Scientist: The target is a BrnT family toxin from Bradymonadales: MDTGYIWDERKYLMVQEKHGVTFAEVVDVMESEVSMYFEDPQGNPGRDMCVGPTKEGRMLQVIISDEDLPLYRIVTAFPASKEWQDEFKH

The starting nanobody, numbered sequentially along its chain, is: QVQLQESGGGLVQAGGSLRLSCAASGTISSIYRMGWYRQAPGKEREFVATISSSLRASYADSVKGRFTISRDNAKNTVYLQMNSLKPEDTAVYYCAVKGSRGPRYLYWGQGTQVTVSS

Structure prediction before any mutation:
Amino acid sequence: MDTGYIWDERKYLMVQEKHGVTFAEVVDVMESEVSMYFEDPQGNPGRDMCVGPTKEGRMLQVIISDEDLPLYRIVTAFPASKEWQDEFKH
Amino acid sequence: QVQLQESGGGLVQAGGSLRLSCAASGTISSIYRMGWYRQAPGKEREFVATISSSLRASYADSVKGRFTISRDNAKNTVYLQMNSLKPEDTAVYYCAVKGSRGPRYLYWGQGTQVTVSS
């Protein structure tokens, strides 16, 4: 069973405008061999966070939801904070 | 690099119970989430339940209240307690784990058959 990604269009456009993060960059992060998965730091049930680089090396935090499994719903994405970049390196 | 072995499937009458187990082994740096999926003949594989390393569980609507997922972090083993079984639960049940790293997000077991007779 292969993994797919979905992102609500309105939310995607808001994220793209605010952070300049594209769907392609999020897929880069989700597919990167070095990206790491954590539980959502906000504690929302059914959500996880992926931290990792795009192909250009931009570090992102990507929040995903398991509500549409086996498709991974992207909830939001943004440049990774210093704290999470440091945690990624551990 | 991760190997999964399901057990506990079988034939049971409607209203009965079964408990599935799945042990993960191999080169595992970290498993943060484990879960169960199922596939009935002629249907697509569907989500059943998932549980995080902090023991937060999530269920498909069709099994809520009847199935309970649990895990033993020390043994890298996940369990599915299936109560009040219905013929509609008949399927091959697959264990899945989510690694904490890399593009291979889900690792799959070979599956165990559950058959619920009316």
């Amino acid at each position: 069973m292969d993994t797919g990604y979905i992102w609500d269009e309105r939310k995607y456009l808001m994220v793209q405008e605010k952070h300049g993060v594209t769907f392609a960059e999020v897929v880069d992060v989700m597919e990167s061999e070095v990206s790491m998965y954590f539980e959502d730091p906000q504690g929302n049930p059914g959500r996880d966070m992926c931290v990792g680089p795009t192909k250009e090396g931009r570090m992102l935090q990507v929040i995903i939801s398991d509500e549409d499994l086996p498709l991974y719903r992207i909830v939001t994405a943004f440049p990774a904070s210093k704290e999470w970049q440091d945690e990624f390196k551990h | 690099q991760v190997q999964l072995q399901e057990s506990g499937g079988g034939l049971v009458q409607a209203g009965g119970s079964l408990r599935l187990s799945c042990a993960a082994s191999g080169t595992i740096s970290s498993i943060y989430r484990m879960g169960w999926y199922r596939q009935a003949p002629g249907k697509e594989r569907e989500f059943v339940a998932t549980i995080s390393s902090s023991l937060r569980a999530s269920y498909a609507d069709s099994v809520k209240g009847r199935f309970t997922i649990s895990r033993d972090n020390a043994k890298n083993t996940v369990y599915l307690q299936m109560n009040s079984l219905k013929p509609e639960d008949t399927a091959v049940y697959y264990c899945a784990v989510k690694g904490s790293r890399g593009p291979r997000y889900l690792y799959w077991g070979q599956g165990t058959q559950v058959t619920v007779s009316s």

Colleague: All structures and binding effects here are inferred by computation, not observed.

Scientist: Binder Ser52, in CDR2, hydrogen-bonds to target Glu39. What does S52G do?

Colleague: The mutant performs about the same in silico, so the starting design remains the incumbent. Gly52 only grazes Glu39, which suggests the serine's bond is dispensable.

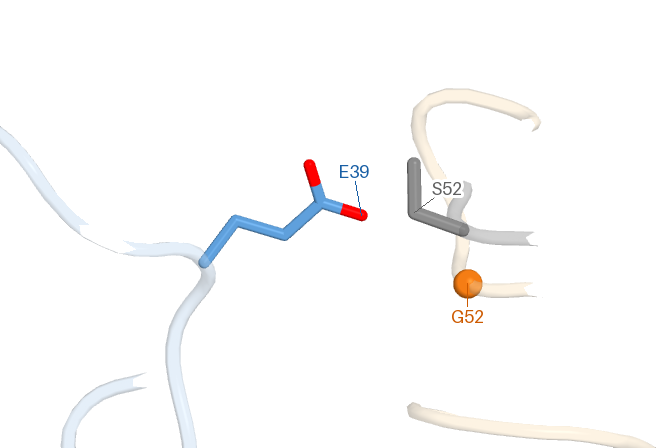
S52G beside target Glu39, with the old side chain gray, the new one orange and the target blue. Throughout, dashed lines are the polar contacts of just the one model drawn; only those that persist from model to model count as bonds in the text.

Scientist: In the binder's CDR3, Tyr105 rests against target Tyr37 and Tyr72. What about Y105T?

Colleague: It is level by the score and is not kept. Thr105 merely brushes target Met1 and Tyr72, while binder Arg33 gains a hydrogen bond to the backbone of target Arg47. The aromatic packing seems replaceable.

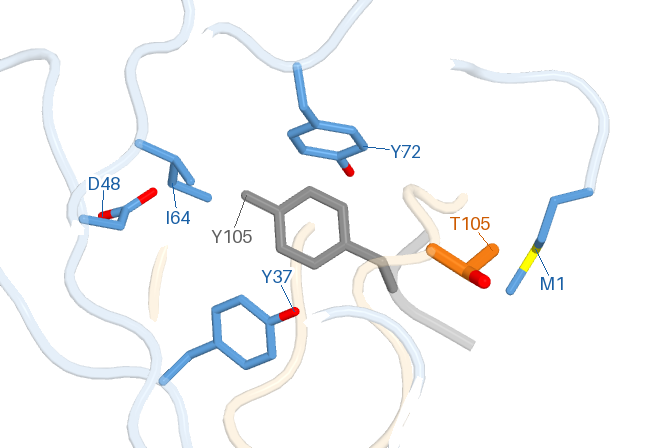
Y105T with target Met1, Tyr37, Asp48, Ile64 and Tyr72.

Scientist: Binder Ser54, in CDR2, hydrogen-bonds to target Glu39 through backbone and side chain. And S54P?

Colleague: Predicted binding is about unchanged, and the incumbent stays. Proline can donate neither bond and makes no lasting contact. New contacts may compensate, including one from binder framework Tyr37 to target Asp66.

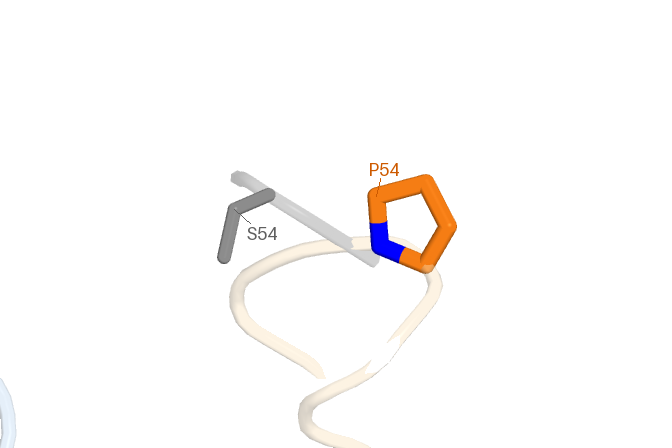
S54P, with the old binder laid onto the new pose.

Scientist: Binder Gly102, in CDR3, bonds backbone to backbone with target Ser35. How does G102Y fare?

Colleague: It underperforms in silico and is dropped. No reliable pose emerges. Perhaps a ring cannot fit where the two backbones approach so closely.

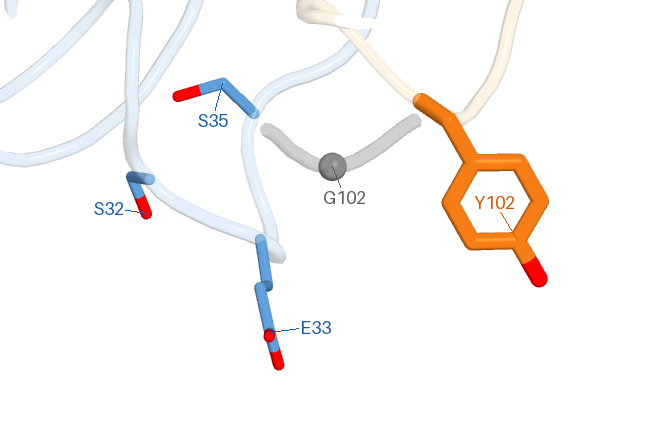
G102Y with target Ser32, Glu33 and Ser35.

Scientist: Binder Gly99, also in CDR3, only skims target Tyr37. What happens with G99E?

Colleague: The mutant ties with the incumbent by the score and is set aside. Glu99 finds no consistent partner, so its charge apparently adds little.

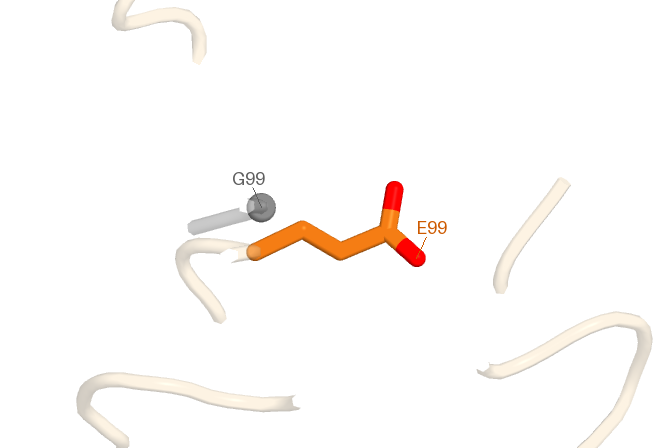
G99E, with no target residue near enough to draw.

Scientist: Back at binder Ser54, with its bonds to target Glu39, what does S54F do?

Colleague: It is predicted to bind worse, so the serine stays. The pose is uncertain. Since proline gives up those bonds harmlessly, the ring's bulk is the likelier problem.

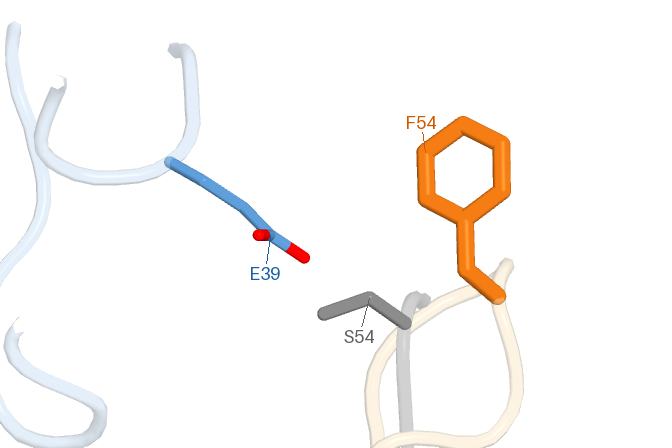
S54F with target Glu39.

Scientist: G102N puts a polar side chain where the binder's glycine pairs with target Ser35. What is the result?

Colleague: This mutant is inferior by the score and is discarded. It too lacks a dependable pose, hinting that the trouble extends beyond large rings.

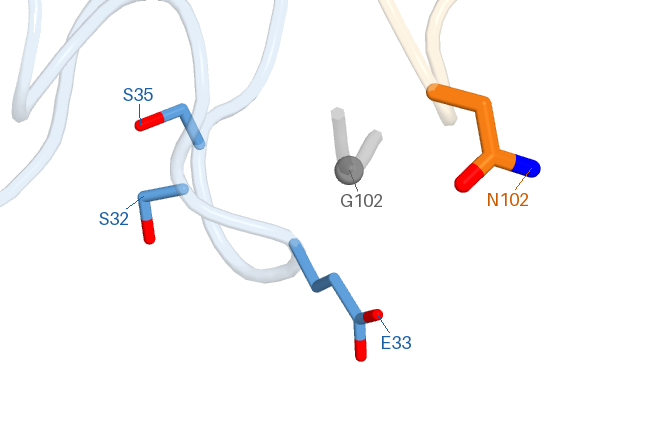
G102N with target Ser32, Glu33 and Ser35.

Scientist: And G102P, at that same backbone contact with target Ser35?

Colleague: The change is predicted to destabilize the complex, and glycine remains. No convincing pose appears. Proline lacks an amide hydrogen and restricts the backbone, though, as with tyrosine and asparagine, simply having a side chain may be the obstacle.

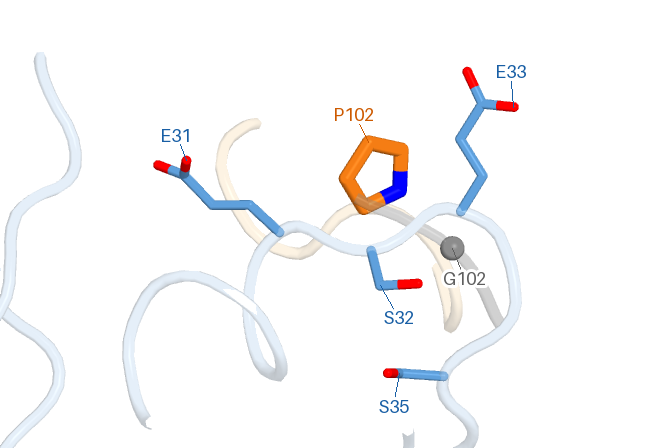
G102P with target Glu31, Ser32, Glu33 and Ser35.

Scientist: Binder Ser100, in CDR3, pairs its backbone with that of target Tyr37. What about S100N?

Colleague: It is predicted to bind about as well and is not adopted. Asn100 keeps the same bond, so the main chain probably does the work here.

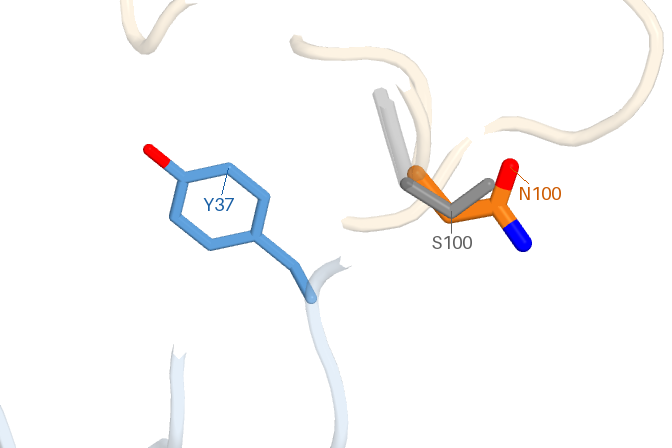
S100N with target Tyr37.

Scientist: In the binder's CDR1, Tyr32 lies against target Tyr37 and Asp48. How does Y32R do?

Colleague: It outperforms the starting design in silico and becomes the incumbent. Arg32 packs against target Tyr37 and Phe38 and forms salt bridges with Glu39 and Asp48. Binder Arg33 switches its salt bridge from Asp48 to Glu39, and binder Ser54 loses its backbone bond. Arginine plausibly suits this acidic patch by adding positive charge while its long stem preserves packing.

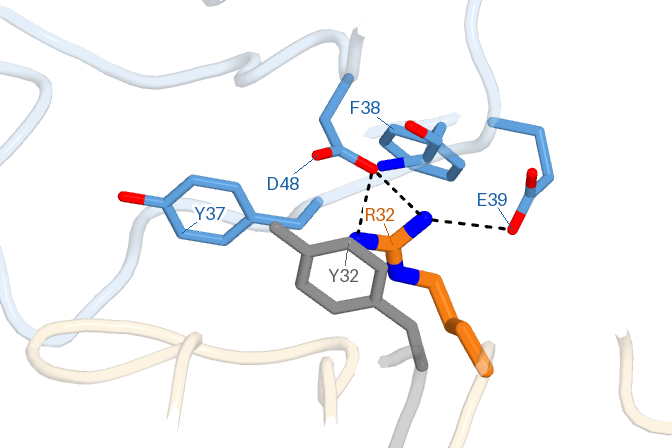
Y32R with target Tyr37, Phe38, Glu39 and Asp48.

Scientist: In that incumbent, CDR3 Lys98 packs against target Asp48 and forms salt bridges with it and Asp66. What does K98R do?

Colleague: The mutant is predicted to bind better and takes over, carrying Y32R/K98R. Arg98 retains both bridges and leans on target Tyr37. Binder Arg33 lets go of Glu39 and bonds to the backbone of target Pro45 and Arg47, while binder Arg32 loses its bridge to Asp48. The charge is unchanged, so arginine's broad, flat tip may simply fit better.

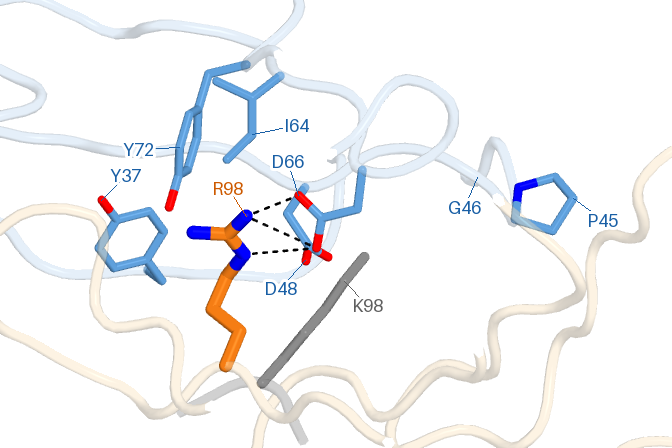
K98R with target Tyr37, Pro45, Gly46, Asp48, Ile64, Asp66 and Tyr72.

Scientist: Besides those backbone bonds, the binder's CDR1 Arg33 now touches target Gly46 and has a salt bridge to Asp48. What about R33L?

Colleague: The incumbent stays, because this mutant is inferior by the score. Leu33 just rests on target Asp66. Binder Arg32 regains its bridge to Asp48, but that apparently cannot replace a side chain that offers both charge and hydrogen bonds.

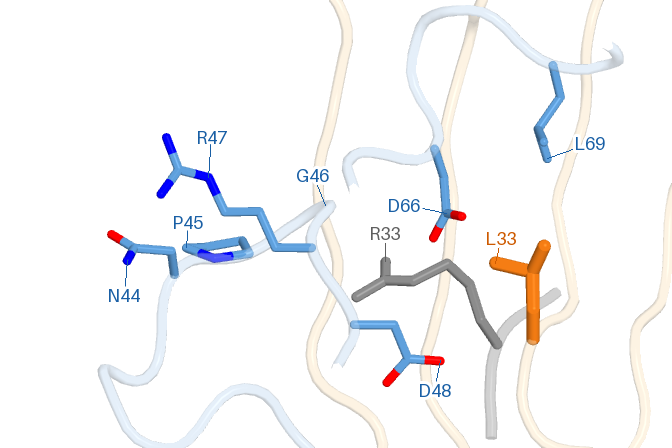
R33L with target Asn44 through Asp48, Asp66 and Leu69.

Scientist: And R33N, replacing the same arginine at target Pro45 through Asp48?

Colleague: It is predicted to bind far worse and is rejected, with no trustworthy pose. Polarity alone seems insufficient, as asparagine, like leucine, lacks arginine's reach and charge. The contacts don't explain why it falls so much further.

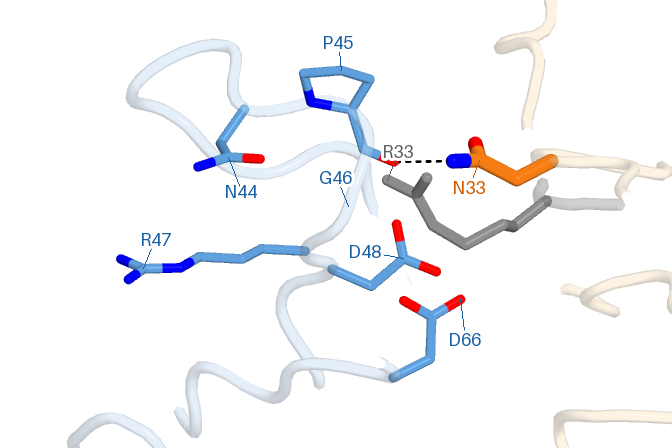
R33N with target Asn44 through Asp48 and Asp66.

Scientist: The incumbent's Ser54 still hydrogen-bonds to target Glu39. How does S54I fare?

Colleague: It performs comparably in silico and is not carried forward. Ile54 packs against Glu39, and binder Arg56 gains a salt bridge to that glutamate. Moderate size seems acceptable here, although phenylalanine's result comes from a different background.

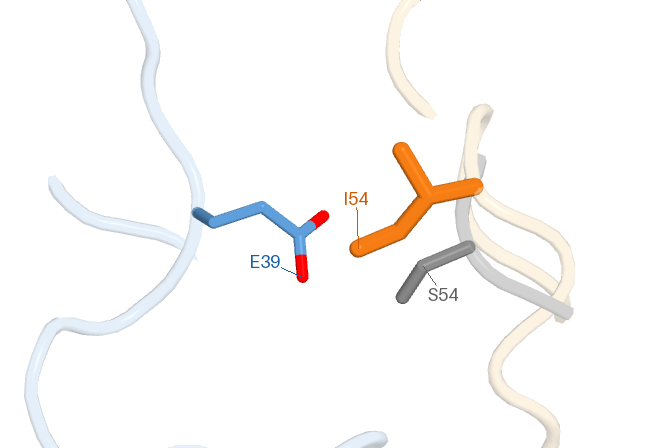
S54I with target Glu39.

Scientist: Binder Tyr105 now packs against target Tyr37. What happens with Y105G?

Colleague: The change is predicted to stabilize the complex, giving a new incumbent. Gly105 hardly reaches the target, but binder Arg98 gains packing on target Ile64, and binder Gly102 adds a backbone hydrogen bond to target Tyr37. Extra room or flexibility may let CDR3 settle closer. Threonine gives no such gain, but that mutant lacks Y32R/K98R, so the comparison is imperfect.

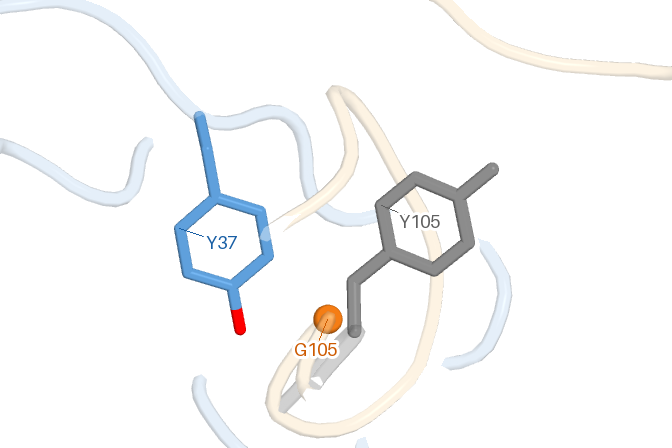
Y105G with target Tyr37.

Scientist: Binder Gly102 now bonds through its backbone to both target Ser35 and Tyr37. What does G102L do?

Colleague: It underperforms in silico, leaving the incumbent in place. Leu102 loses both bonds and only brushes Tyr37, while binder Pro103 slips off target Ser32. Every replacement tried here suggests that this spot needs glycine's small size or backbone freedom.

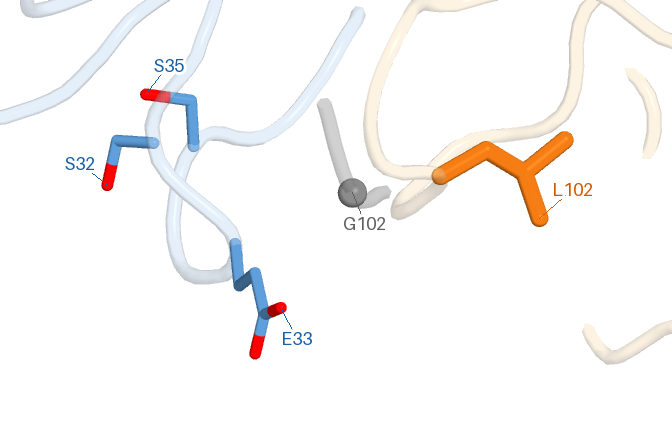
G102L with target Ser32, Glu33 and Ser35.

Scientist: Which design is best overall?

Colleague: Y32R/K98R/Y105G, which is far superior to the start by the score and has a confidently predicted interface: QVQLQESGGGLVQAGGSLRLSCAASGTISSIRRMGWYRQAPGKEREFVATISSSLRASYADSVKGRFTISRDNAKNTVYLQMNSLKPEDTAVYYCAVRGSRGPRGLYWGQGTQVTVSS

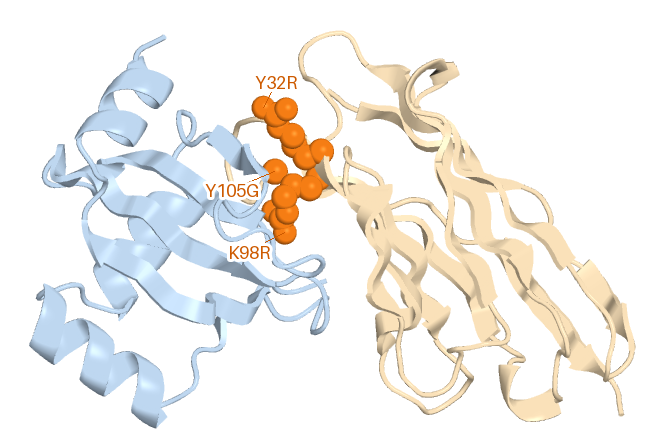
The final complex, with the target pale blue, the binder pale orange and the side chains that differ from the start as orange spheres.

Scientist: What does this target want from a binder?

Colleague: The predictions favor arginines at binder positions 32, 33 and 98, around target Tyr37 and its acidic surroundings. In the final model, Arg33 bridges to target Asp48 and bonds to the adjoining loop's backbone, while Arg98 bridges to Asp66 and packs on Tyr37 and Ile64. Arg32 ends up packing against target Tyr37 and bonding to its backbone, so its value may go beyond charge.

They also favor a CDR3 that lies close along the target's strand, pairing backbones through binder positions 100 and 102. Serine or asparagine serves at 100, while glycine is preferred at 102 and, with the added arginines, at 105. The CDR2 bonds from positions 52 and 54 to target Glu39 look individually expendable. The things to avoid are a side chain at 102, a shorter uncharged residue at 33 and a bulky aromatic ring at 54.